Nanobody mutations against a Corynebacterium DUF2218 protein

The target is a DUF2218 domain-containing protein from Corynebacterium.

Target sequence: MLYSHALVLTQRPARYGKQMAAHFAHKLETSWDGEMGTLLFVGRGKDCDDPRFAYEGTAVVTMTCVEQGLDIVIDAPEELLSRFEGVVVRHLVRFGASEDLAVTFEQKQRAE

Starting nanobody, numbered sequentially along the chain: QVQLVESGGGLVQAGGSLRLSCAASGFTGSIIVMGWYRQAPGKEREFVAAILWKFGRTYYADSVKGRFTISRDNAKNTVYLQMNSLKPEDTAVYYCAVTLLFRGGRYYIETYWGQGTQVTVSS

The two are predicted to dock like this:
Amino acid sequence: MLYSHALVLTQRPARYGKQMAAHFAHKLETSWDGEMGTLLFVGRGKDCDDPRFAYEGTAVVTMTCVEQGLDIVIDAPEELLSRFEGVVVRHLVRFGASEDLAVTFEQKQRAE
Amino acid sequence: QVQLVESGGGLVQAGGSLRLSCAASGFTGSIIVMGWYRQAPGKEREFVAAILWKFGRTYYADSVKGRFTISRDNAKNTVYLQMNSLKPEDTAVYYCAVTLLFRGGRYYIETYWGQGTQVTVSS
Repeated sequence: MLYSHALVLTQRPARYGKQMAAHFAHKLETSWDGEMGTLLFVGRGKDCDDPRFAYEGTAVVTMTCVEQGLDIVIDAPEELLSRFEGVVVRHLVRFGASEDLAVTFEQKQRAE
Repeated sequence: QVQLVESGGGLVQAGGSLRLSCAASGFTGSIIVMGWYRQAPGKEREFVAAILWKFGRTYYADSVKGRFTISRDNAKNTVYLQMNSLKPEDTAVYYCAVTLLFRGGRYYIETYWGQGTQVTVSS
């Protein structure tokens, strides 16, 4: 089973995690406790008029503050991983423009 | 092992109502969303409705908004679909789905599907 992972190097991981959760809170179920949080994306079907939700399946983005920055895991159906990588990259790069925040995802195989 | 037990399907006249139920059991993770999908003969499976488990937010396919209502009973790990004003176009096998969150070394999710229950709406 594939998942997507990124480690975003920053001295301000909690700021970006909180900002991501706050930005999406009006559309998604989100959480942020100061050190970790989630964004819950639920597809509304391929025929949904809103293209942001015109897919089937559920994705969870998990953000965790670690020593080097913000650790991000995307768990989703394989065909949707690249979509949600793009969502995360676009928002964090914009939020972190002042420090040229870099976000690079790698897709990994979950063994267990 | 994860089990989803669906019930409530059947044959009904157009304009009628049915109530589907699906109980989830045999899991170690946490439910994060339950929902309903349907597949008519010769068509792809399509989303019908979902309910987020913790806070109860609901989503509906456009074709069923105003006619179908999803609800849950957290204590029984059960989701319901009240289907009103049924149309022949609603004829399909209805599948329950549950998405579970697991904690291992990292959080991950898996989605499980019921066996399906037939809904037939005659004109």

Every structure and outcome here is a model's prediction of the interface, and none is a laboratory measurement.

What happens in trial 1 with F55Y, R57I, R106S and Y107P? In the nanobody's CDR2, F55 rests on target E29 and R57 grazes K27, L28 and E29. In CDR3, R106 forms a salt bridge with target D71 and leans on V73, while Y107 covers M36 and T62.

Prediction: Computed binding goes down sharply, and the model cannot place the variant reliably. Serine cannot keep the salt bridge, a plausible cost, but any of the mutations could contribute.

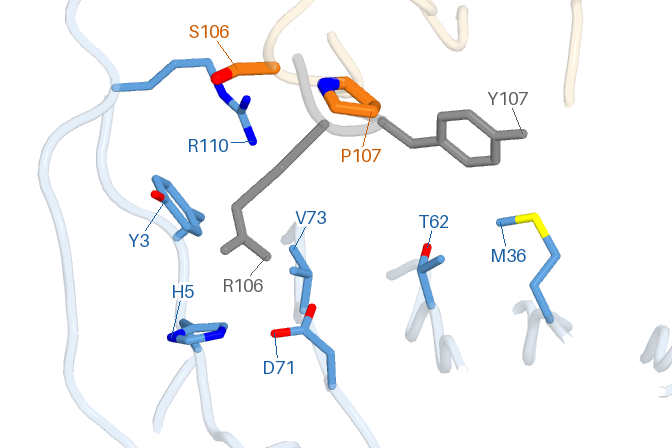
Y107P and R106S near target M36, T62, D71 and V73, with old side chains gray, new ones orange and target residues blue. Dashes in these pictures mark polar contacts in a single prediction; the text follows the consensus of the predictions, so the two can differ.

How do F55I and E110I fare in trial 2? Binder F55 lies against target E29, and E110 in CDR3 against target M1.

Prediction: The variant is a poorer predicted binder. I55 still meets E29, but I110 leaves M1 and only brushes target E112. The lost contact may matter, as may putting a greasy side chain beside an acid.

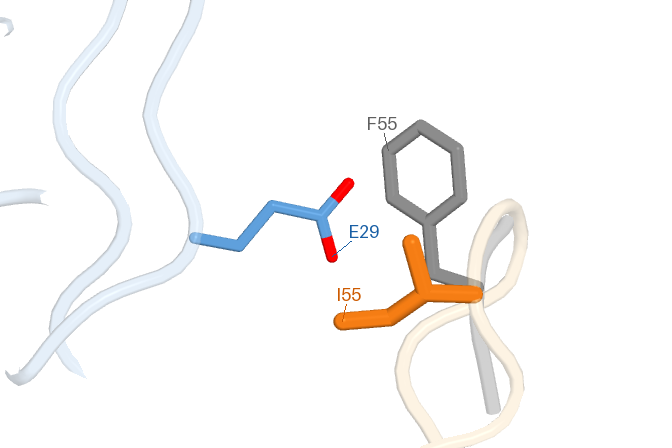
F55I beside target E29.

What do L52F and R57Y do in trial 3? In CDR2, L52 nestles among target E29, L40 and V42, while R57 skims K27 to E29.

Prediction: Predicted affinity falls steeply, with no dependable binding arrangement. A rigid ring may be too bulky for the space leucine fills, though the tyrosine could also be responsible.

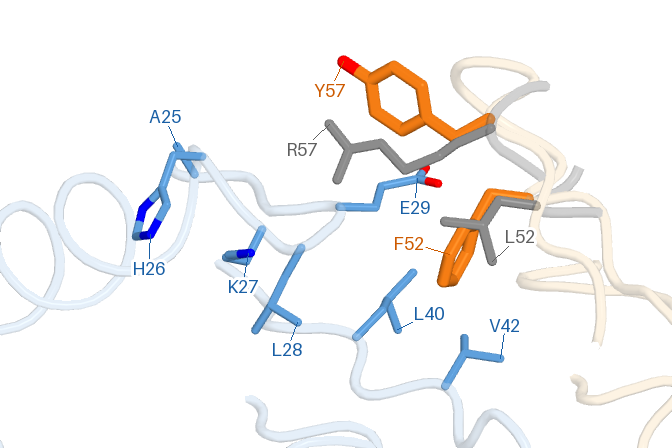
L52F and R57Y with target K27, L28, E29, L40 and V42.

What about L52Y, Y108F and E110S in trial 4? Binder L52 touches target E29, L40 and V42; in CDR3, Y108 lies along target R110 and E110 meets M1.

Prediction: This is a much poorer predicted binder, and its position on the target is uncertain. Another ring at 52 fits the idea of crowding, but the CDR3 mutations cloud that inference.

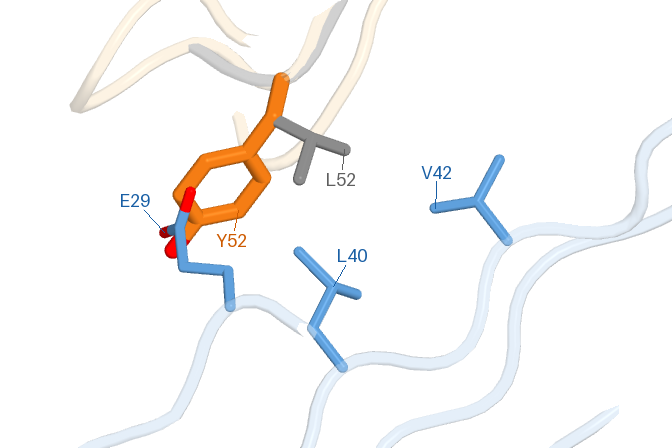
L52Y near target E29, L40 and V42.

How does the nanobody take V33I, L52N and Y108L in trial 5? V33 in CDR1 lightly touches target V42 and T58, L52 sits against E29, L40 and V42, and Y108 against R110.

Prediction: Computed binding goes down a long way, leaving no trustworthy complex. Asparagine is about leucine's size but polar, so position 52 may need hydrophobic character as well as fit. Its effect is not isolated.

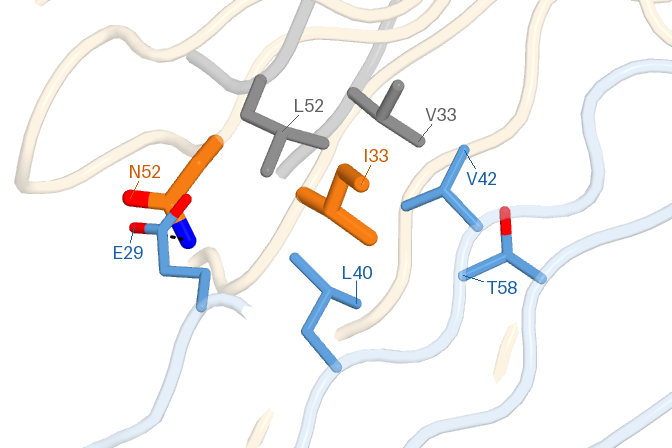
L52N and V33I with target E29, L40, V42 and T58.

What follows from A50W and T99N in trial 6? A50 in CDR2 just reaches target V42, and T99 in CDR3 presses against target T58.

Prediction: There is a large fall in predicted affinity, and the model settles on no clear placement. Tryptophan may not fit where alanine sat, and asparagine gives up threonine's compact branched shape.

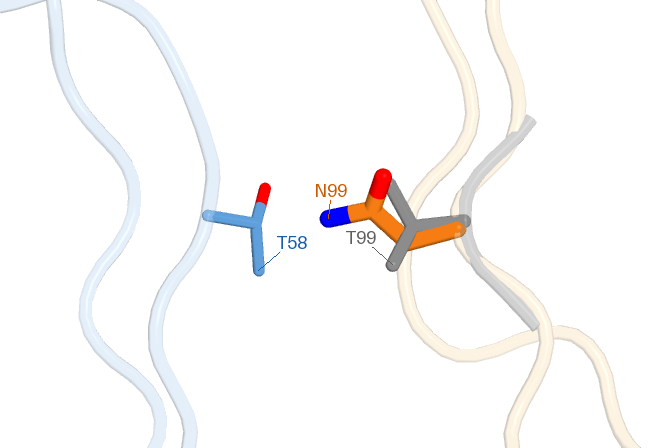
T99N beside target T58.

Where do I32V and R57S lead in trial 7? I32 in CDR1 makes glancing contact with target L40 and V60, as binder R57 does with target K27 to E29.

Prediction: The result is a far poorer predicted binder that cannot be docked convincingly. Such faint contacts do not explain so large a drop.

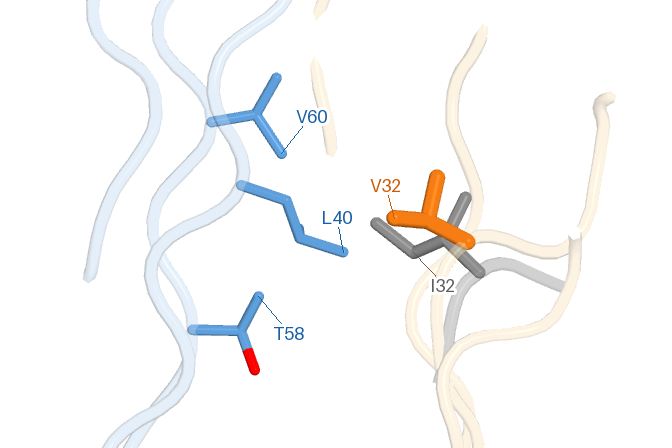
I32V near target L40, T58 and V60.

What if trial 8 changes CDR3 with T99I, R106E, Y107R and E110D? T99 meets target T58, R106 pairs with D71 and touches V73, Y107 lies over M36 and T62, and E110 adjoins M1.

Prediction: Predicted affinity falls heavily, and no reliable complex emerges. Glutamate at 106 would face an acidic former partner, so repulsion is one likely contributor.

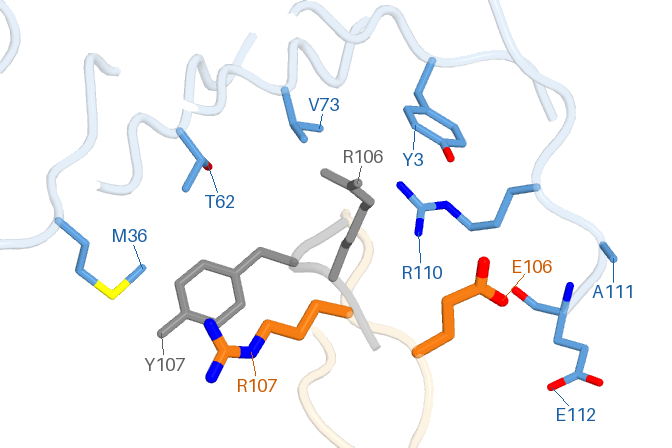
Y107R and R106E with target M36, T62, V73 and R110.

What comes of T99V, Y107P and I109V in trial 9? Binder T99 touches target T58, and Y107 touches M36 and T62. I109, also in CDR3, rests against target V60 and D75 and hydrogen-bonds to D75 through the backbone.

Prediction: Computed binding goes up greatly, and this becomes the working design. The new residues keep all those contacts. Binder I32 now settles against target V60, L101 against M36 and R106 against H5, while framework F47 leaves target G45.

Compact side chains may let CDR3 sit closer to the target's strands, with proline stiffening the loop, though no mutation earns the credit alone. Y107P also appeared in trial 1, so a losing combination can contain an acceptable mutation.

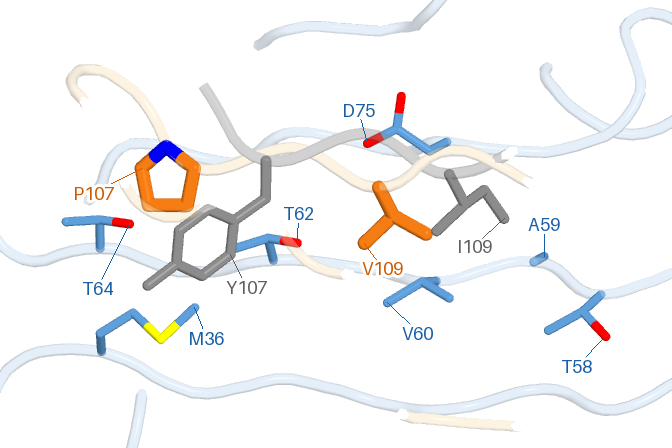
I109V and Y107P with target M36, T62, V60 and D75.

How do A50G and R103F affect the working design in trial 10? Binder A50 is at the edge of target V42, and R103 in CDR3 grazes target M36.

Prediction: It becomes a much poorer predicted binder, without a credible placement. The old contacts offer little explanation; glycine might loosen CDR2, or the arginine's charge might matter.

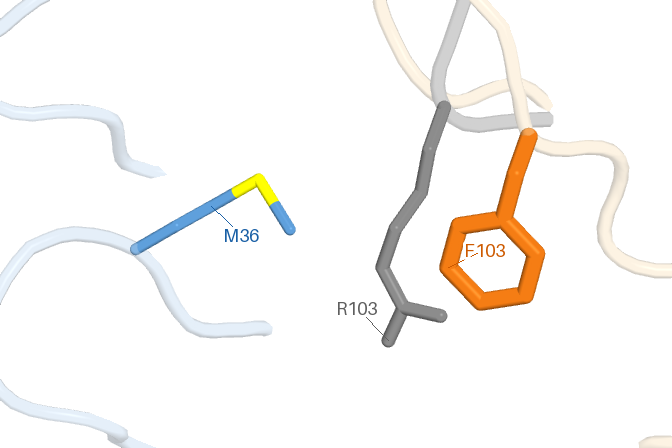
R103F beside target M36.

What is the effect of F55L, R57K, V99L and R106E in trial 11? Binder F55 and R57 skim target E29 and K27 respectively, and V99 meets T58. R106 touches target H5 and V73, hydrogen-bonds to H5 and pairs with D71, despite the positive K108 nearby.

Prediction: Computed binding goes down markedly. L55 and L99 keep similar contacts, and K57 drifts free. E106 retains V73 but loses H5 and puts a negative charge beside D71. Turning attraction into repulsion is the likeliest cause, consistent with trial 8.

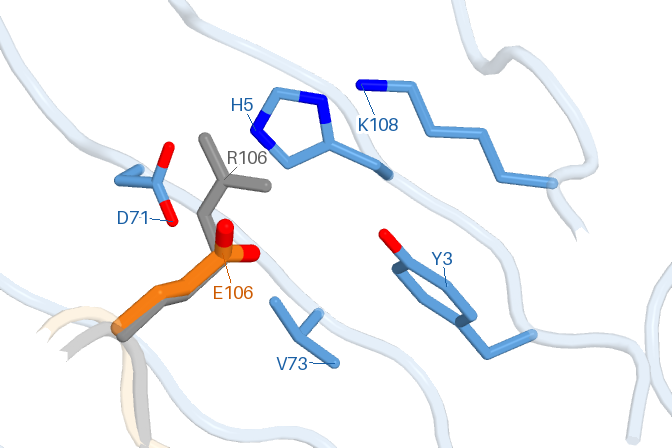
R106E among target H5, D71, V73 and K108.

Do Y59F, P107V and E110D change matters in trial 12? Y59 in CDR2 lies against target V42 and R44, binder P107 against M36 and T62, and E110 against M1.

Prediction: Predicted affinity falls a great deal. F59 keeps both partners, but V107 loses M36 and D110 hardly reaches M1. Binder L101 also leaves M36 and R106 no longer rests on H5, although F47 regains G45. Much of trial 9's gain is undone, suggesting that proline helps position CDR3.

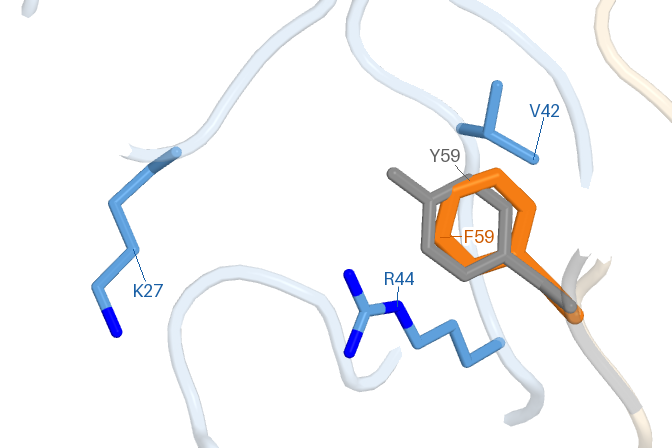
Y59F with target K27, V42 and R44.

What happens with Y108F and V109I in trial 13? Binder Y108 lies along target R110, while V109 touches V60 and D75 and makes a backbone hydrogen bond to D75.

Prediction: A far poorer predicted binder results. F108 stays on R110 and I109 on V60 and D75, but the hydrogen bond disappears. Binder I32 slips from V60 and L101 from M36, while R106 picks up target Y3. Isoleucine made that bond in the starting design, so its extra bulk may be awkward only in the altered loop; the missing hydroxyl at 108 could also count.

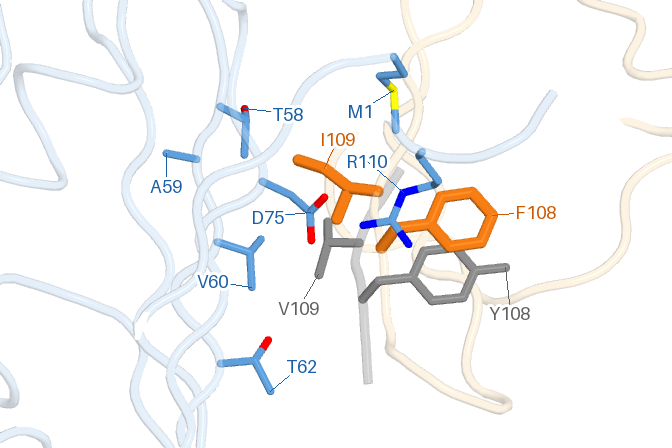
V109I and Y108F with target V60, D75 and R110.

How do I32L and Y59Q fare in trial 14? Binder I32 rests on target V60, and Y59 on V42 and R44.

Prediction: Predicted affinity rises, and both mutations enter the working design. L32 reaches L40 as well as V60, and Q59 keeps its neighbors while adding a hydrogen bond to R44. Binder K54 now lies against target E29, with hydrogen bonds involving the backbone at E29 and T30. Leucine's different branching may suit the hydrophobic patch, but the new polar contacts could matter as much.

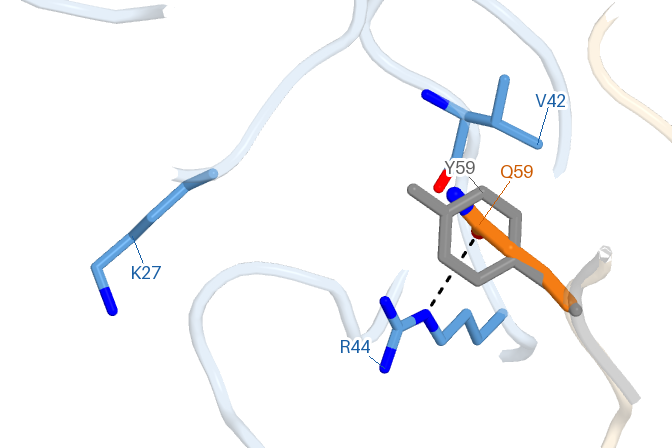
Y59Q with target K27, V42 and R44.

What do L32F and R57G bring in trial 15? Binder L32 spans target L40 and V60, and R57 only brushes L28.

Prediction: Computed binding goes down drastically, and the model finds no convincing fit. Phenylalanine may overfill the patch, or glycine may make CDR2 too flexible.

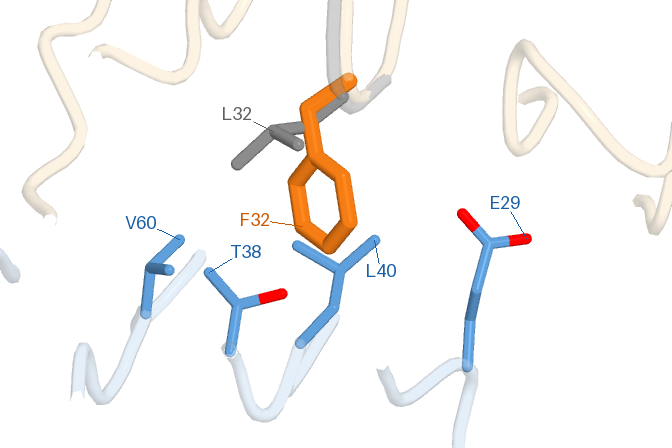
L32F near target E29, T38, L40 and V60.

What about Q59Y, R106S and V109I in trial 16? Binder Q59 touches target V42 and hydrogen-bonds to R44. R106 engages H5, V73 and D71, and V109 sits against V60 and D75 with its backbone bond to D75.

Prediction: The fall in predicted affinity is large. Y59 and I109 keep their neighbors but lose the hydrogen bonds, S106 has no lasting hold on the target, and binder K54 loses its packing with E29 and its bond to T30. The CDR3 mutations are the likelier causes, as both occur in earlier losing variants.

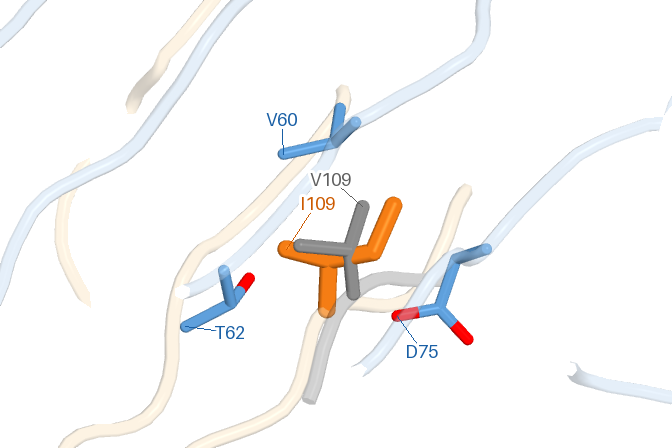
V109I with target V60, T62 and D75.

Where do F55D, R57T, Q59Y and F102Y lead in trial 17? Binder F55 and R57 skim target E29 and L28 respectively. Q59 touches V42 and hydrogen-bonds to R44, while F102 in CDR3 has no consistent partner on the target.

Prediction: The variant is a better predicted binder and becomes the working design. T57 and Y102 stay clear of the target, Y59 lies against V42 and R44 without the hydrogen bond, and D55 sits near the similarly charged E29. Binder L101 gains target T38, but L52 leaves L40 and K54 loses its hydrogen bonds. These contacts do not readily explain the gain, though they suggest that neither R57 nor Q59 is essential.

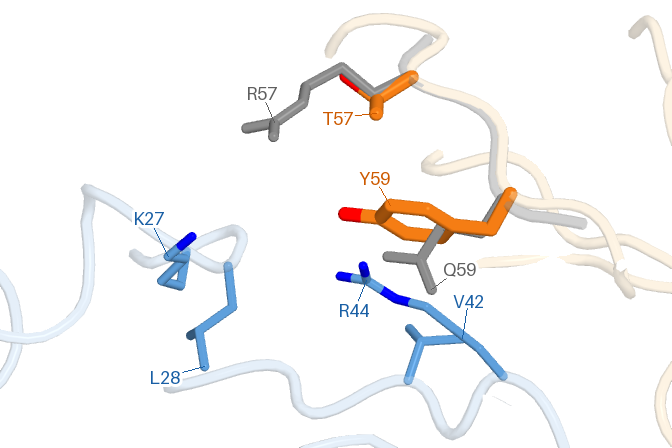
Q59Y and R57T with target K27, L28, V42 and R44.

The best design overall is that of trial 17, carrying I32L, F55D, R57T, T99V, F102Y, Y107P and I109V. It is a far better predicted binder than the start, and its interface is modelled with confidence.

Final sequence: QVQLVESGGGLVQAGGSLRLSCAASGFTGSILVMGWYRQAPGKEREFVAAILWKDGTTYYADSVKGRFTISRDNAKNTVYLQMNSLKPEDTAVYYCAVVLLYRGGRPYVETYWGQGTQVTVSS

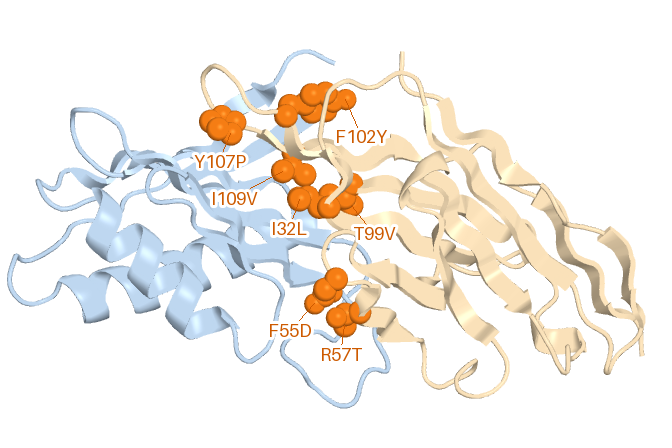
The whole final complex, with the target pale blue, the binder pale orange and side chains that differ from the start as orange spheres.

What does this target want from a binder? The predictions favor compact hydrophobic side chains against its strands: binder V99 on target T58, L101 on M36 and T38, P107 on M36, T62 and T64, and L32 on L40 and V60. Valine suits binder position 109, beside target V60, where it preserves the backbone bond to D75.

Around these, the predictions favor arginine at binder 106 for target D71, H5 and V73, tyrosine at 108 along target R110, and leucine at 52 beside target E29. Binder 59 accepts tyrosine or glutamine against target V42 and R44. In the final model, binder R103 pairs with target D33, and the framework contributes too, with E44 pairing with target K46 and F47 making a backbone bond to E56.

The predictions argue against an acid or serine at binder 106, rings at 32 or 52, replacing A50, and isoleucine at 109 once P107 is present. Because every trial combines mutations, these preferences remain inferences.